The target was a putative PIN family toxin from a Chloroflexota toxin-antitoxin system.

Target sequence: MRIVLDTNVLVSALVAAKSAPAQILARCHSGELELVASPDSLAELRRVLHYPHIRKRLTYSDEQIEGYVAYLEQTAVLLTPTITVQAVPGDPDDDLFVALALEAQAPYLVSGDKHLLSVGHYAGVTILKPAAFLQLWQTLHPEPE

Starting antibody Fv, numbered sequentially along each chain: VH: QVQLQQSDAELVKPGASVKISCKASGYSFDYRSIHWVKQKPEQGLEWIGYIYPGLGYTKYNEKFKGKATLTADKSSSTAYMQLNSLTSEDSAVYFCKMNAVAYWGQGTTLTVSS VL: DIVMTQSQKFMSTSLGNRVSVTCKASQNIQFFLAWFQQKPGQSPKTLIYSASYRFSGVPDRFTGSGSGTDFTLTINNVQSEDLAEYFCQQLFSSPPTFGGGTKLEIK

Modelled complex:
């Protein structure tokens, strides 16, 4: 299964290692769950990780932050969308993530952004919070004890 | 079923170049990275770099810049690593692998002998 | 570069025992660590990804634990087929560096 995580979910995964975002990202290595990204979405993540209010919450060096972006790049399904959409009223920057999900045929877009969440569903893409996706995934893929 | 089939062992002379192949099957070759790893007996494993075949995008360990060149042929689903200016230090087993953590090829032994 | 240290180069055990292989990172790598198994004459196989998740087809007797800088691979009920070298790799910072390996012997 392919998924898209928005920029804030990827930031939260780095800031809070035991959060729902971090747990989702940890599962994106096996081929059962695959993160979809683009050069543009990774460039946005790199920029956001250096915003002062984000940077002060990180205990990592600039090289380690760059390494995190490189880690996502080397583990993701990486493509450039050819589709353009107008899915998110009032926030065209979030259209990138919907376009990416459609191009990759990813059934889920994981976000905490209220604009994306208010769309809820777009052309076969379900938009849900990290905790909701993690619960869904664990229900479909129970962890053995 | 993901499979990575590497080319046969190579015996080459110092100063030569060699091109090792890694043929992929069972997944979308263009959209996932192919990584290359060097293993010397008693010296462990070193990451060389990766390529995304669809984008032609590559990244190298600084130690291997100028030594290794990574390419791919999308039509044959085959990744290549060329090693230049070979010395005895390049004698090793070289692996390709899909993704940073997933499937490994069987390895290709390179022997550089004068 | 992040240095990955496996302090025990060799370990010896008996069938049915529990063994723990350790790996220490020179810097915080969160959970971005993998464990690999390499049997003699074979290519590596992925055991554990993201510090604690078993790769497809890996028996339940292999477990990974730890985060940050200190990581452990535990093999419960050691079997004869577990004779191998075990090594970690950090995937948090470029270049993604490997530990030196731990060879498990079964007496």
């Amino acid at each position: 299964m392919r998924i898209v995580l928005d920029t804030n979910v990827l930031v939260s995964a780095l800031v809070a290692a035991k959060s729902a975002p971090a747990q989702i990202l940890a599962r994106c290595h096996s081929g059962e769950l695959e993160l979809v990204a683009s050069p543009d979405s990774l460039a946005e993540l790199r920029r956001v990780l250096h915003y002062p209010h984000i940077r002060k919450r990180l205990t990592y060096s600039d090289e380690q932050i760059e390494g995190y972006v490189a880690y996502l790049e080397q583990t993701a399904v990486l493509l450039t969308p050819t589709i353009t959409v107008q899915a998110v009223p009032g926030d065209p920057d979030d259209d990138l993530f919907v376009a990416l999900a459609l191009e990759a045929q990813a059934p889920y877009l994981v976000s905490g952004d209220k604009h994306l969440l208010s769309v809820g569903h777009y052309a076969g893409v379900t938009i849900l919070k990290p905790a909701a996706f993690l619960q869904l995934w664990q229900t479909l893929h129970p962890e053995p004890e | 079923q993901v499979q990575l089939q590497q080319s046969d062992a190579e015996l080459v002379k110092p100063g030569a170049s060699v091109k090792i192949s890694c043929k992929a099957s069972g997944y979308s070759f263009d959209y996932r990275s192919i990584h290359w790893v060097k293993q010397k007996p008693e010296q462990g494993l070193e990451w060389i770099g990766y390529i995304y075949p669809g984008l032609g995008y590559t990244k190298y360990n600084e130690k291997f810049k100028g030594k290794a060149t990574l390419t791919a042929d999308k039509s044959s689903s085959t990744a290549y690593m060329q090693l230049n200016s070979l010395t005895s230090e390049d004698s090793a087993v070289y692996f390709c692998k899909m993704n940073a953590v997933a499937y490994w090829g069987q390895g290709t032994t390179l022997t550089v002998s004068s | 570069d992040i240095v990955m240290t496996q302090s025990q180069k060799f370990m010896s055990t008996s069938l049915g025992n529990r063994v723990s292989v350790t790996c220490k990172a020179s810097q915080n790598i969160q959970f971005f660590l993998a464990w690999f198994q390499q049997k003699p004459g074979q290519s590596p196989k992925t055991l554990i990804y993201s510090a604690s998740y078993r790769f497809s087809g890996v028996p339940d007797r292999f477990t990974g634990s730890g985060s940050g800088t200190d990581f452990t691979l535990t093999i419960n009920n050691v079997q004869s087929e577990d004779l191998a070298e075990y090594f970690c790799q950090q995937l948090f910072s470029s270049p993604p560096t490997f530990g030196g390996g731990t060879k498990l012997e079964i007496k």

Everything said here about structures and binding comes from computed predictions, not measurements.

## Step 1: CDR-H3 and CDR-L3

VH V101G + VL S94L was predicted to be advantageous and became the baseline. The VH valine had rested against target H29, whereas glycine made a main-chain hydrogen bond with it, perhaps because the loop could approach more closely. VL S94 had only grazed target G67, while leucine found a nonpolar partner in target A70. Either mutation could have supplied the gain.

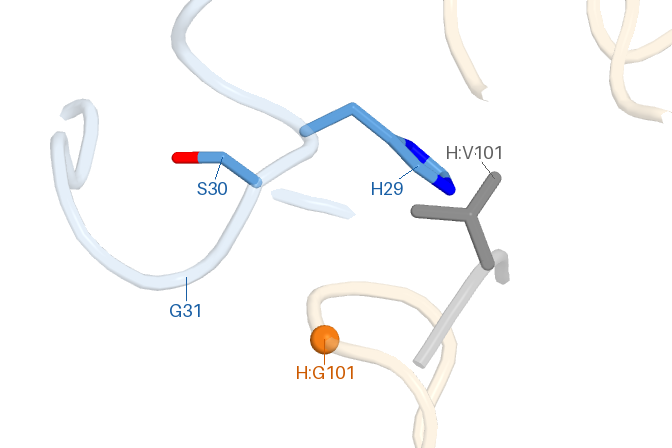
VH V101G near target H29, S30 and G31, with the old binder overlaid on the new pose (old side chain gray, new residue orange, target blue). The close-ups each come from a single predicted structure, whose polar contacts are dashed; the text counts only contacts that most of the models share.

## Step 2: CDR-H3 and CDR-L3

VH A100S + VL F92L scored far below the baseline. The complex could not be modelled reliably, so only the old contacts offered clues. VH A100 had little contact, but VL F92 lay against target L14, Y60, Q64 and Y68, making the loss of its ring the likelier cause.

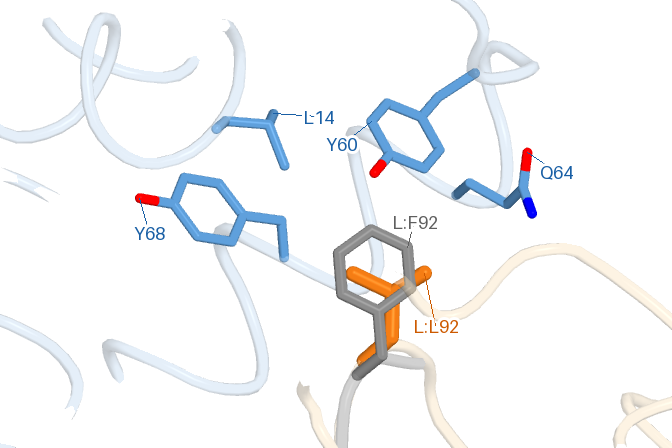
VL F92L with target L14, Y60, Q64 and Y68.

## Step 3: CDR-H1 and CDR-L1

With VH Y31Q + VL I29V, the Fv was expected to be a stronger binder, and both mutations were kept. Glutamine preserved the tyrosine's main-chain bond to target L78 and its packing against L79, while adding contact with target V77 and a hydrogen bond to R2. A flexible, neutral amide plausibly suited that arginine. VL 29 made no steady contact before or after, though an indirect contribution remained possible.

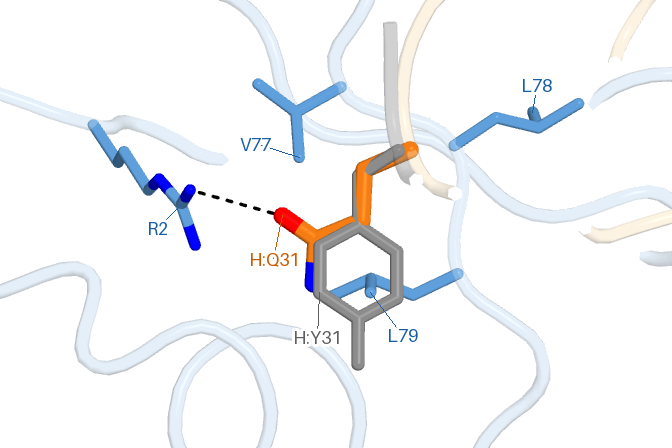
VH Y31Q with target R2, V77, L78 and L79.

## Step 4: CDR-H2 and CDR-L1

By the model, VH Y50K + VL Q27T was far less likely to bind. No dependable pose emerged. VH Y50 had hydrogen-bonded to target E73 and leaned on Q74, whereas VL Q27 only brushed target Q64. Lysine might pair with a glutamate in principle, but was probably a poor substitute for the rigid ring and its hydroxyl.

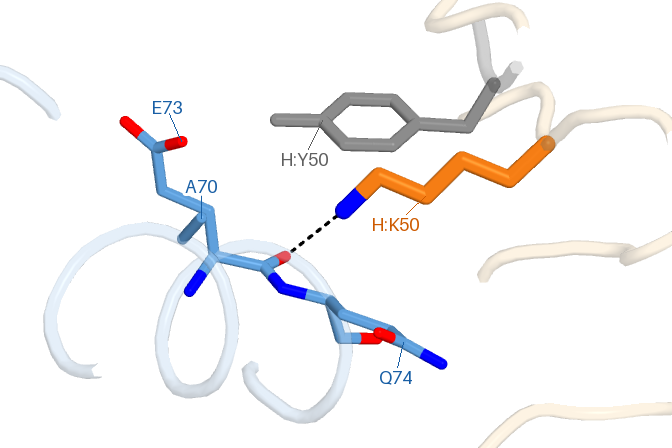
VH Y50K with target A70, E73 and Q74.

## Step 5: CDR-H3 and CDR-L3

VH A102L + VL S93D scored below the baseline. Leucine made fuller contact with target H29, but packing was lost between VH N99 and target Q74, and between VL Q30 and target Y60. The aspartate, like the serine, skimmed target E63 and G67, where its negative charge may have been unwelcome.

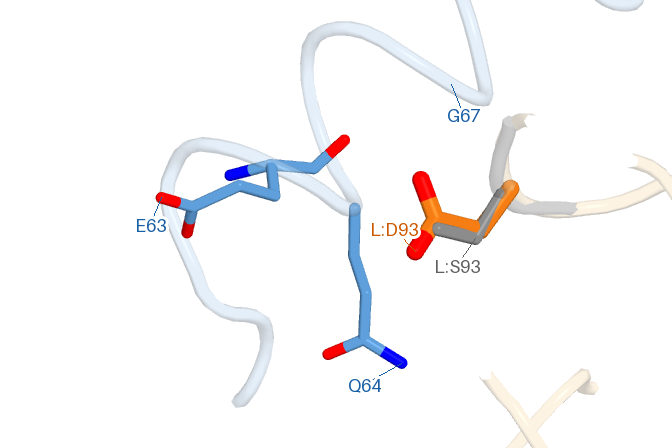
VL S93D with target E63, Q64 and G67.

## Step 6: CDR-L2

VL S50A + VL Y53V was predicted to be severely damaging, and the Fv could not be placed with confidence. The serine had hydrogen-bonded to the backbone of target A26, while the tyrosine covered target A26 and R27 and hydrogen-bonded to the latter. Neither new side chain could make such bonds, which may explain the result.

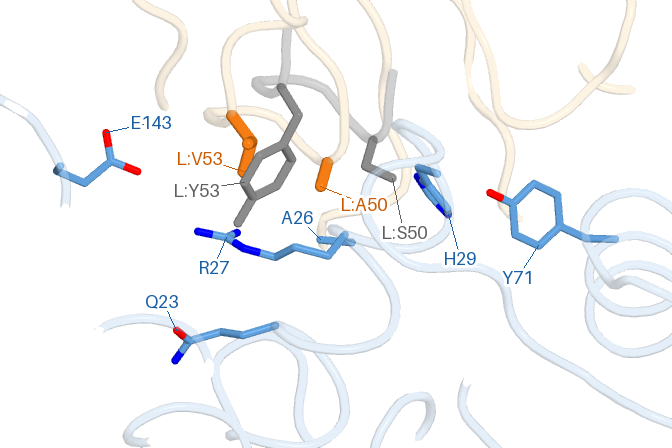
VL S50A and VL Y53V with target Q23, A26, R27 and H29.

## Step 7: CDR-H1 and the VL framework

VH Q31S + VL Y49F was expected to give a much weaker binder. The short serine retained target V77 but gave up R2, L78 and L79. Phenylalanine stayed on target H29 while exchanging R27 for A26 and S30, and neighbouring VL S50 lost its bond to the target A26 backbone. The damage could have come from either chain.

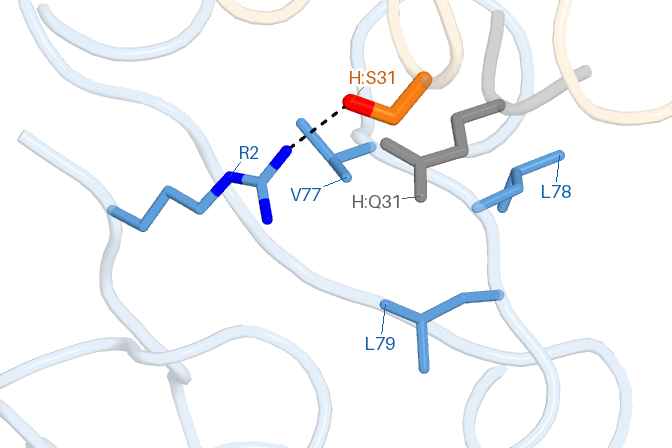
VH Q31S with target R2, V77, L78 and L79.

## Step 8: CDR-H2 and CDR-L1

VH Y57N + VL F32N was predicted to be tolerated, without a gain, so the baseline stood. VH 57 lost only a glancing contact with target E73. VL 32 left target L25, Y68 and Y71 for A26 and H29, hydrogen-bonding to the histidine. The pose shifted, and new polar contacts may have offset the lost aromatic packing.

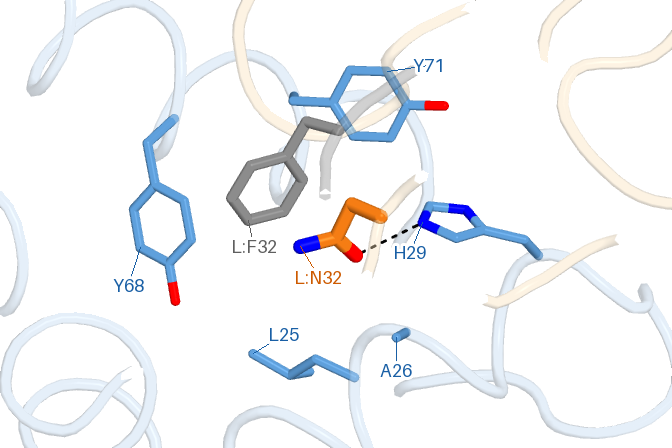
VL F32N with target L25, A26, H29, Y68 and Y71.

## Step 9: CDR-H2 and CDR-H3

VH Y52W + VH N99S scored far below the baseline. Tryptophan kept target E73 and L78 and reached L42, but lacked the tyrosine's bond to the target A76 backbone. Its bulk may also have disturbed VH Q31, whose main-chain bond to target L78 disappeared. Serine still touched target Q74 but lost the asparagine's hydrogen bond to target S30.

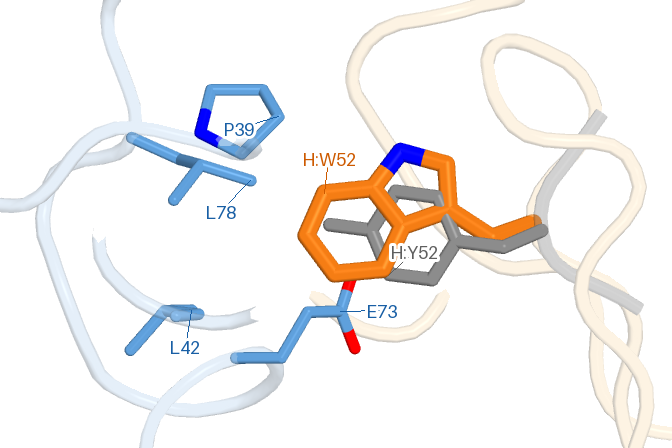
VH Y52W with target P39, L42, E73 and L78, the old binder overlaid on the new pose.

## Step 10: The VL framework and CDR-L3

The model made VL Y49F + VL F92L far less likely to bind. Without its hydroxyl, VL 49 again lost target R27. Leucine at VL 92 held target Q64 and Y68 but no longer reached L14 or Y60, suggesting that this patch needed the breadth of a ring as well as hydrophobicity.

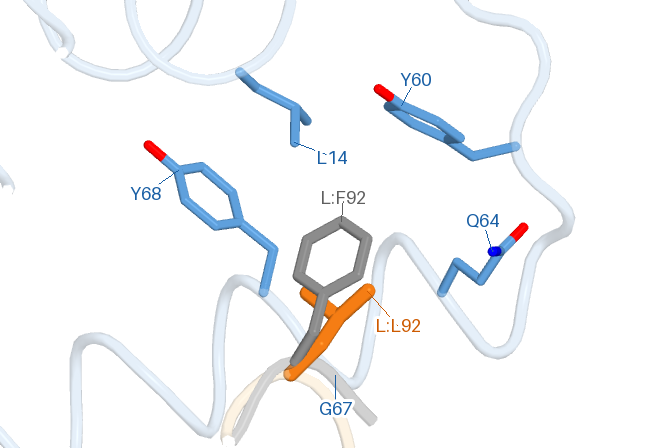
VL F92L with target L14, Y60, Q64 and Y68.

## Step 11: CDR-H1 and the VL framework

VH Q31T + VL Y49F was predicted to be highly damaging. Threonine kept target V77 and the L78 main-chain bond but lost R2 and L79, and phenylalanine once more let go of target R27. Every variant carrying VL Y49F had fared badly, which cast suspicion on it, although it was never tested alone.

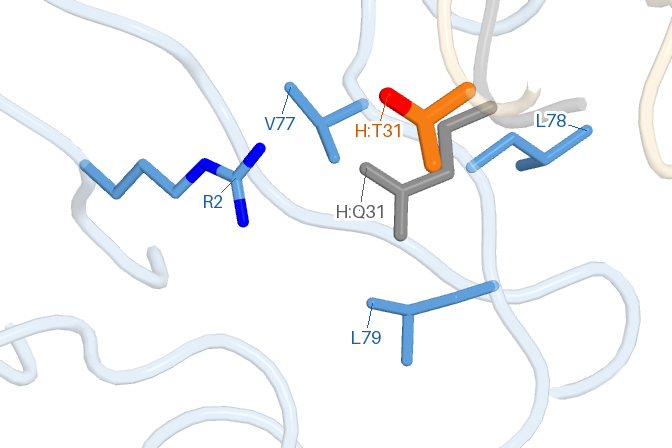
VH Q31T with target R2, V77, L78 and L79.

## Step 12: CDR-L1 and CDR-L3

A weaker binder was expected from VL Q30G + VL L91Y. Glycine surrendered the glutamine's hydrogen bond to target Y60 and most of its packing there. Tyrosine kept the leucine's contact with target Y71 and added H29, but this and gains elsewhere apparently did not compensate.

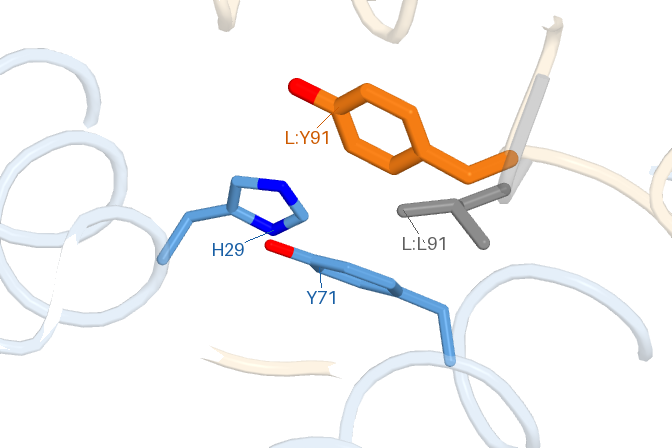
VL L91Y with target H29 and Y71.

## Step 13: CDR-H3 and CDR-L1

VH N99I + VL F31E scored far below the baseline. Isoleucine could not reproduce the hydrogen bond to target S30 and only grazed Q74 and T75. VL F31 had covered target A22 and A26, a nonpolar helical surface ill suited to a carboxylate. The glutamate found no steady partner, and the pose shifted.

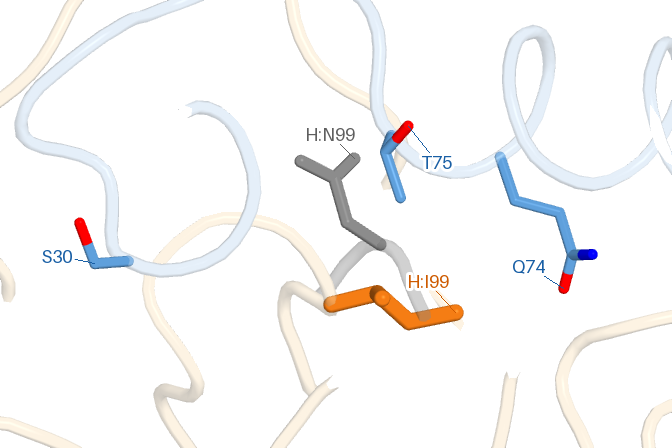
VH N99I with target S30, Q74 and T75.

## Step 14: CDR-H1 and CDR-L1

VH R32A + VL F31I was much less likely to bind, by the model, which found no reliable pose. The arginine had sat near the like charge of target R2 but formed a salt bridge with target E34, so removing it may have cost more than it relieved. Isoleucine may also have fitted target A22 and A26 less well than the flat ring.

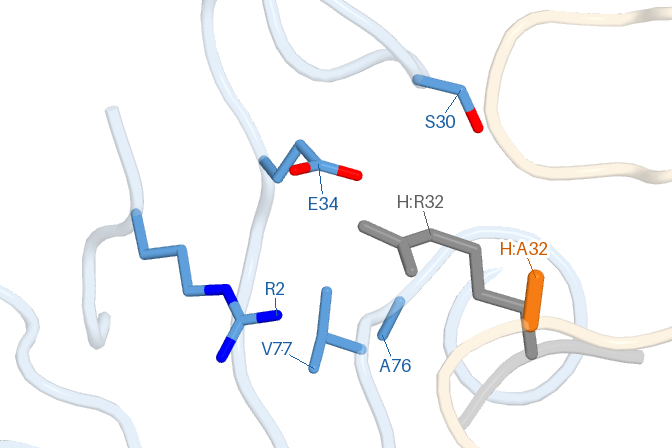
VH R32A with target R2, S30 and E34, the variant overlaid on the earlier pose.

## Step 15: CDR-H2

VH Y52L + VH Y57S scored above the baseline and replaced it. Leucine preserved packing against target E73 and L78, and the tyrosine's bond to the target A76 backbone proved dispensable. Serine gave up only a marginal contact with target E73. Meanwhile VH K59 gained a salt bridge to target E66, perhaps because the smaller side chains let the loop settle differently.

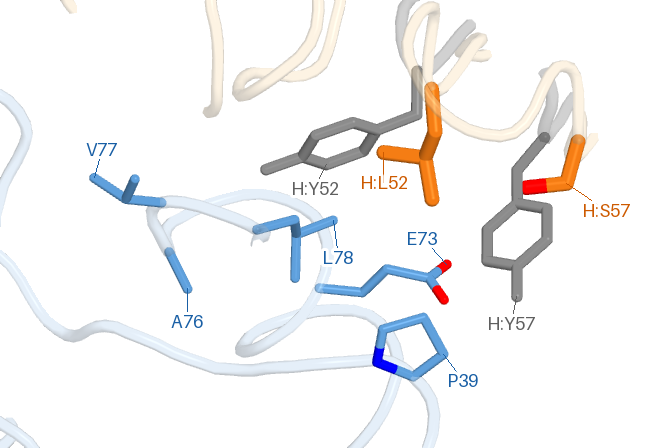
VH Y52L and VH Y57S with target P39, E73, A76 and L78.

## Step 16: CDR-H1 and CDR-L2

VH H35S + VL F55Y scored about level with the new baseline and was not kept. Serine largely withdrew from target Q74, but VH S33 picked up packing there, possibly compensating. Either ring at VL 55 remained peripheral, just brushing target S30.

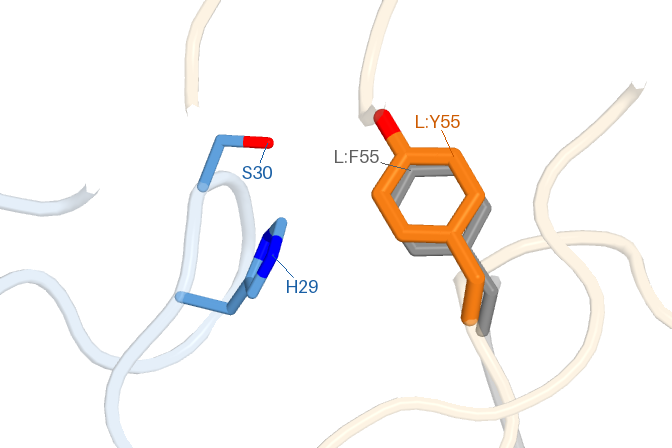
VL F55Y with target H29 and S30.

## Step 17: CDR-H3 and CDR-L1

Applied to the updated baseline, VH N99I + VL F31E was again predicted to be severely damaging. Isoleucine now lay against target H29 and T75, but lost the S30 bond and Q74 packing. Glutamate left target A26 for faint contact with A17 and K18. The salt bridge from VH K59 to target E66 also disappeared.

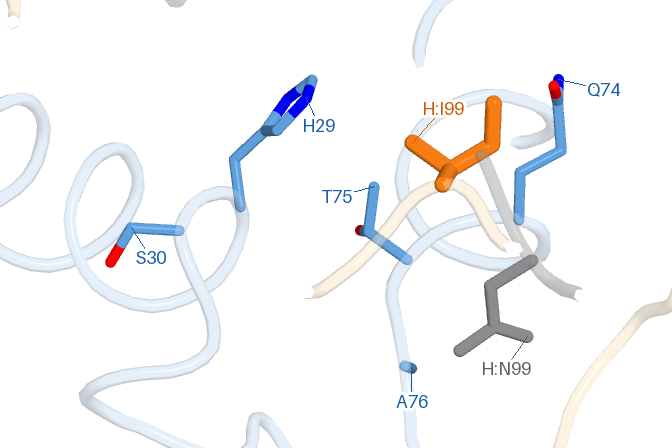
VH N99I with target H29, S30, Q74 and T75.

## The final design and what the predictions favored

The best design came from step 15 and scored far above the start. It carried VH Y31Q + Y52L + Y57S + V101G and VL I29V + S94L.

Final sequence: VH: QVQLQQSDAELVKPGASVKISCKASGYSFDQRSIHWVKQKPEQGLEWIGYILPGLGSTKYNEKFKGKATLTADKSSSTAYMQLNSLTSEDSAVYFCKMNAGAYWGQGTTLTVSS VL: DIVMTQSQKFMSTSLGNRVSVTCKASQNVQFFLAWFQQKPGQSPKTLIYSASYRFSGVPDRFTGSGSGTDFTLTINNVQSEDLAEYFCQQLFSLPPTFGGGTKLEIK

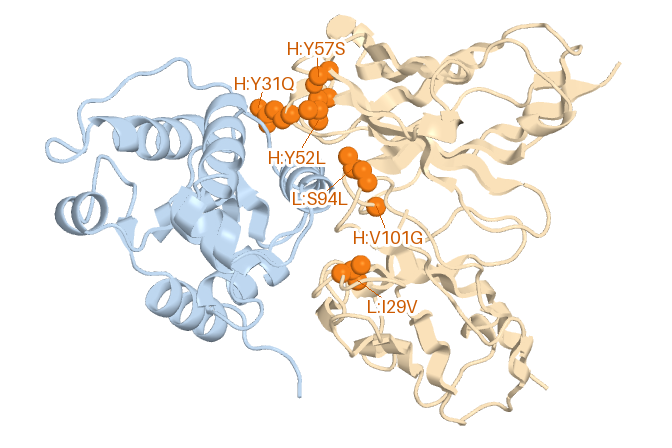
The final complex, with the target pale blue, the binder pale orange and side chains that differ from the start as orange spheres.

Because mutations came in pairs, preferences at single positions remained inferences. On VL, the predictions favored aromatics: F92 across target L14, Y60 and Y68, F31 on target A26, and Y49 and Y53 around target R27. These were supported by hydrogen bonds from VL Q30 to target Y60 and from VL S50 to the target A26 backbone, and by nonpolar VL L94 on target A70.

On VH, they favored more polar chemistry: Q31 along target V77 to L79, R32 paired with target E34, Y50 bonded to target E73, K59 paired with target E66, and N99 bonded to target S30. Smaller residues suited VH 52, 57 and 101, while VH 35, VL 32 and VL 55 accepted the substitutions tried.

The predictions argued against trimming the aromatic side chains at VL 31, 49, 53 and 92, putting acids at VL 31 or 93, enlarging VH 52, or trading the hydrogen bonds of VH N99 and VL Q30 for extra packing.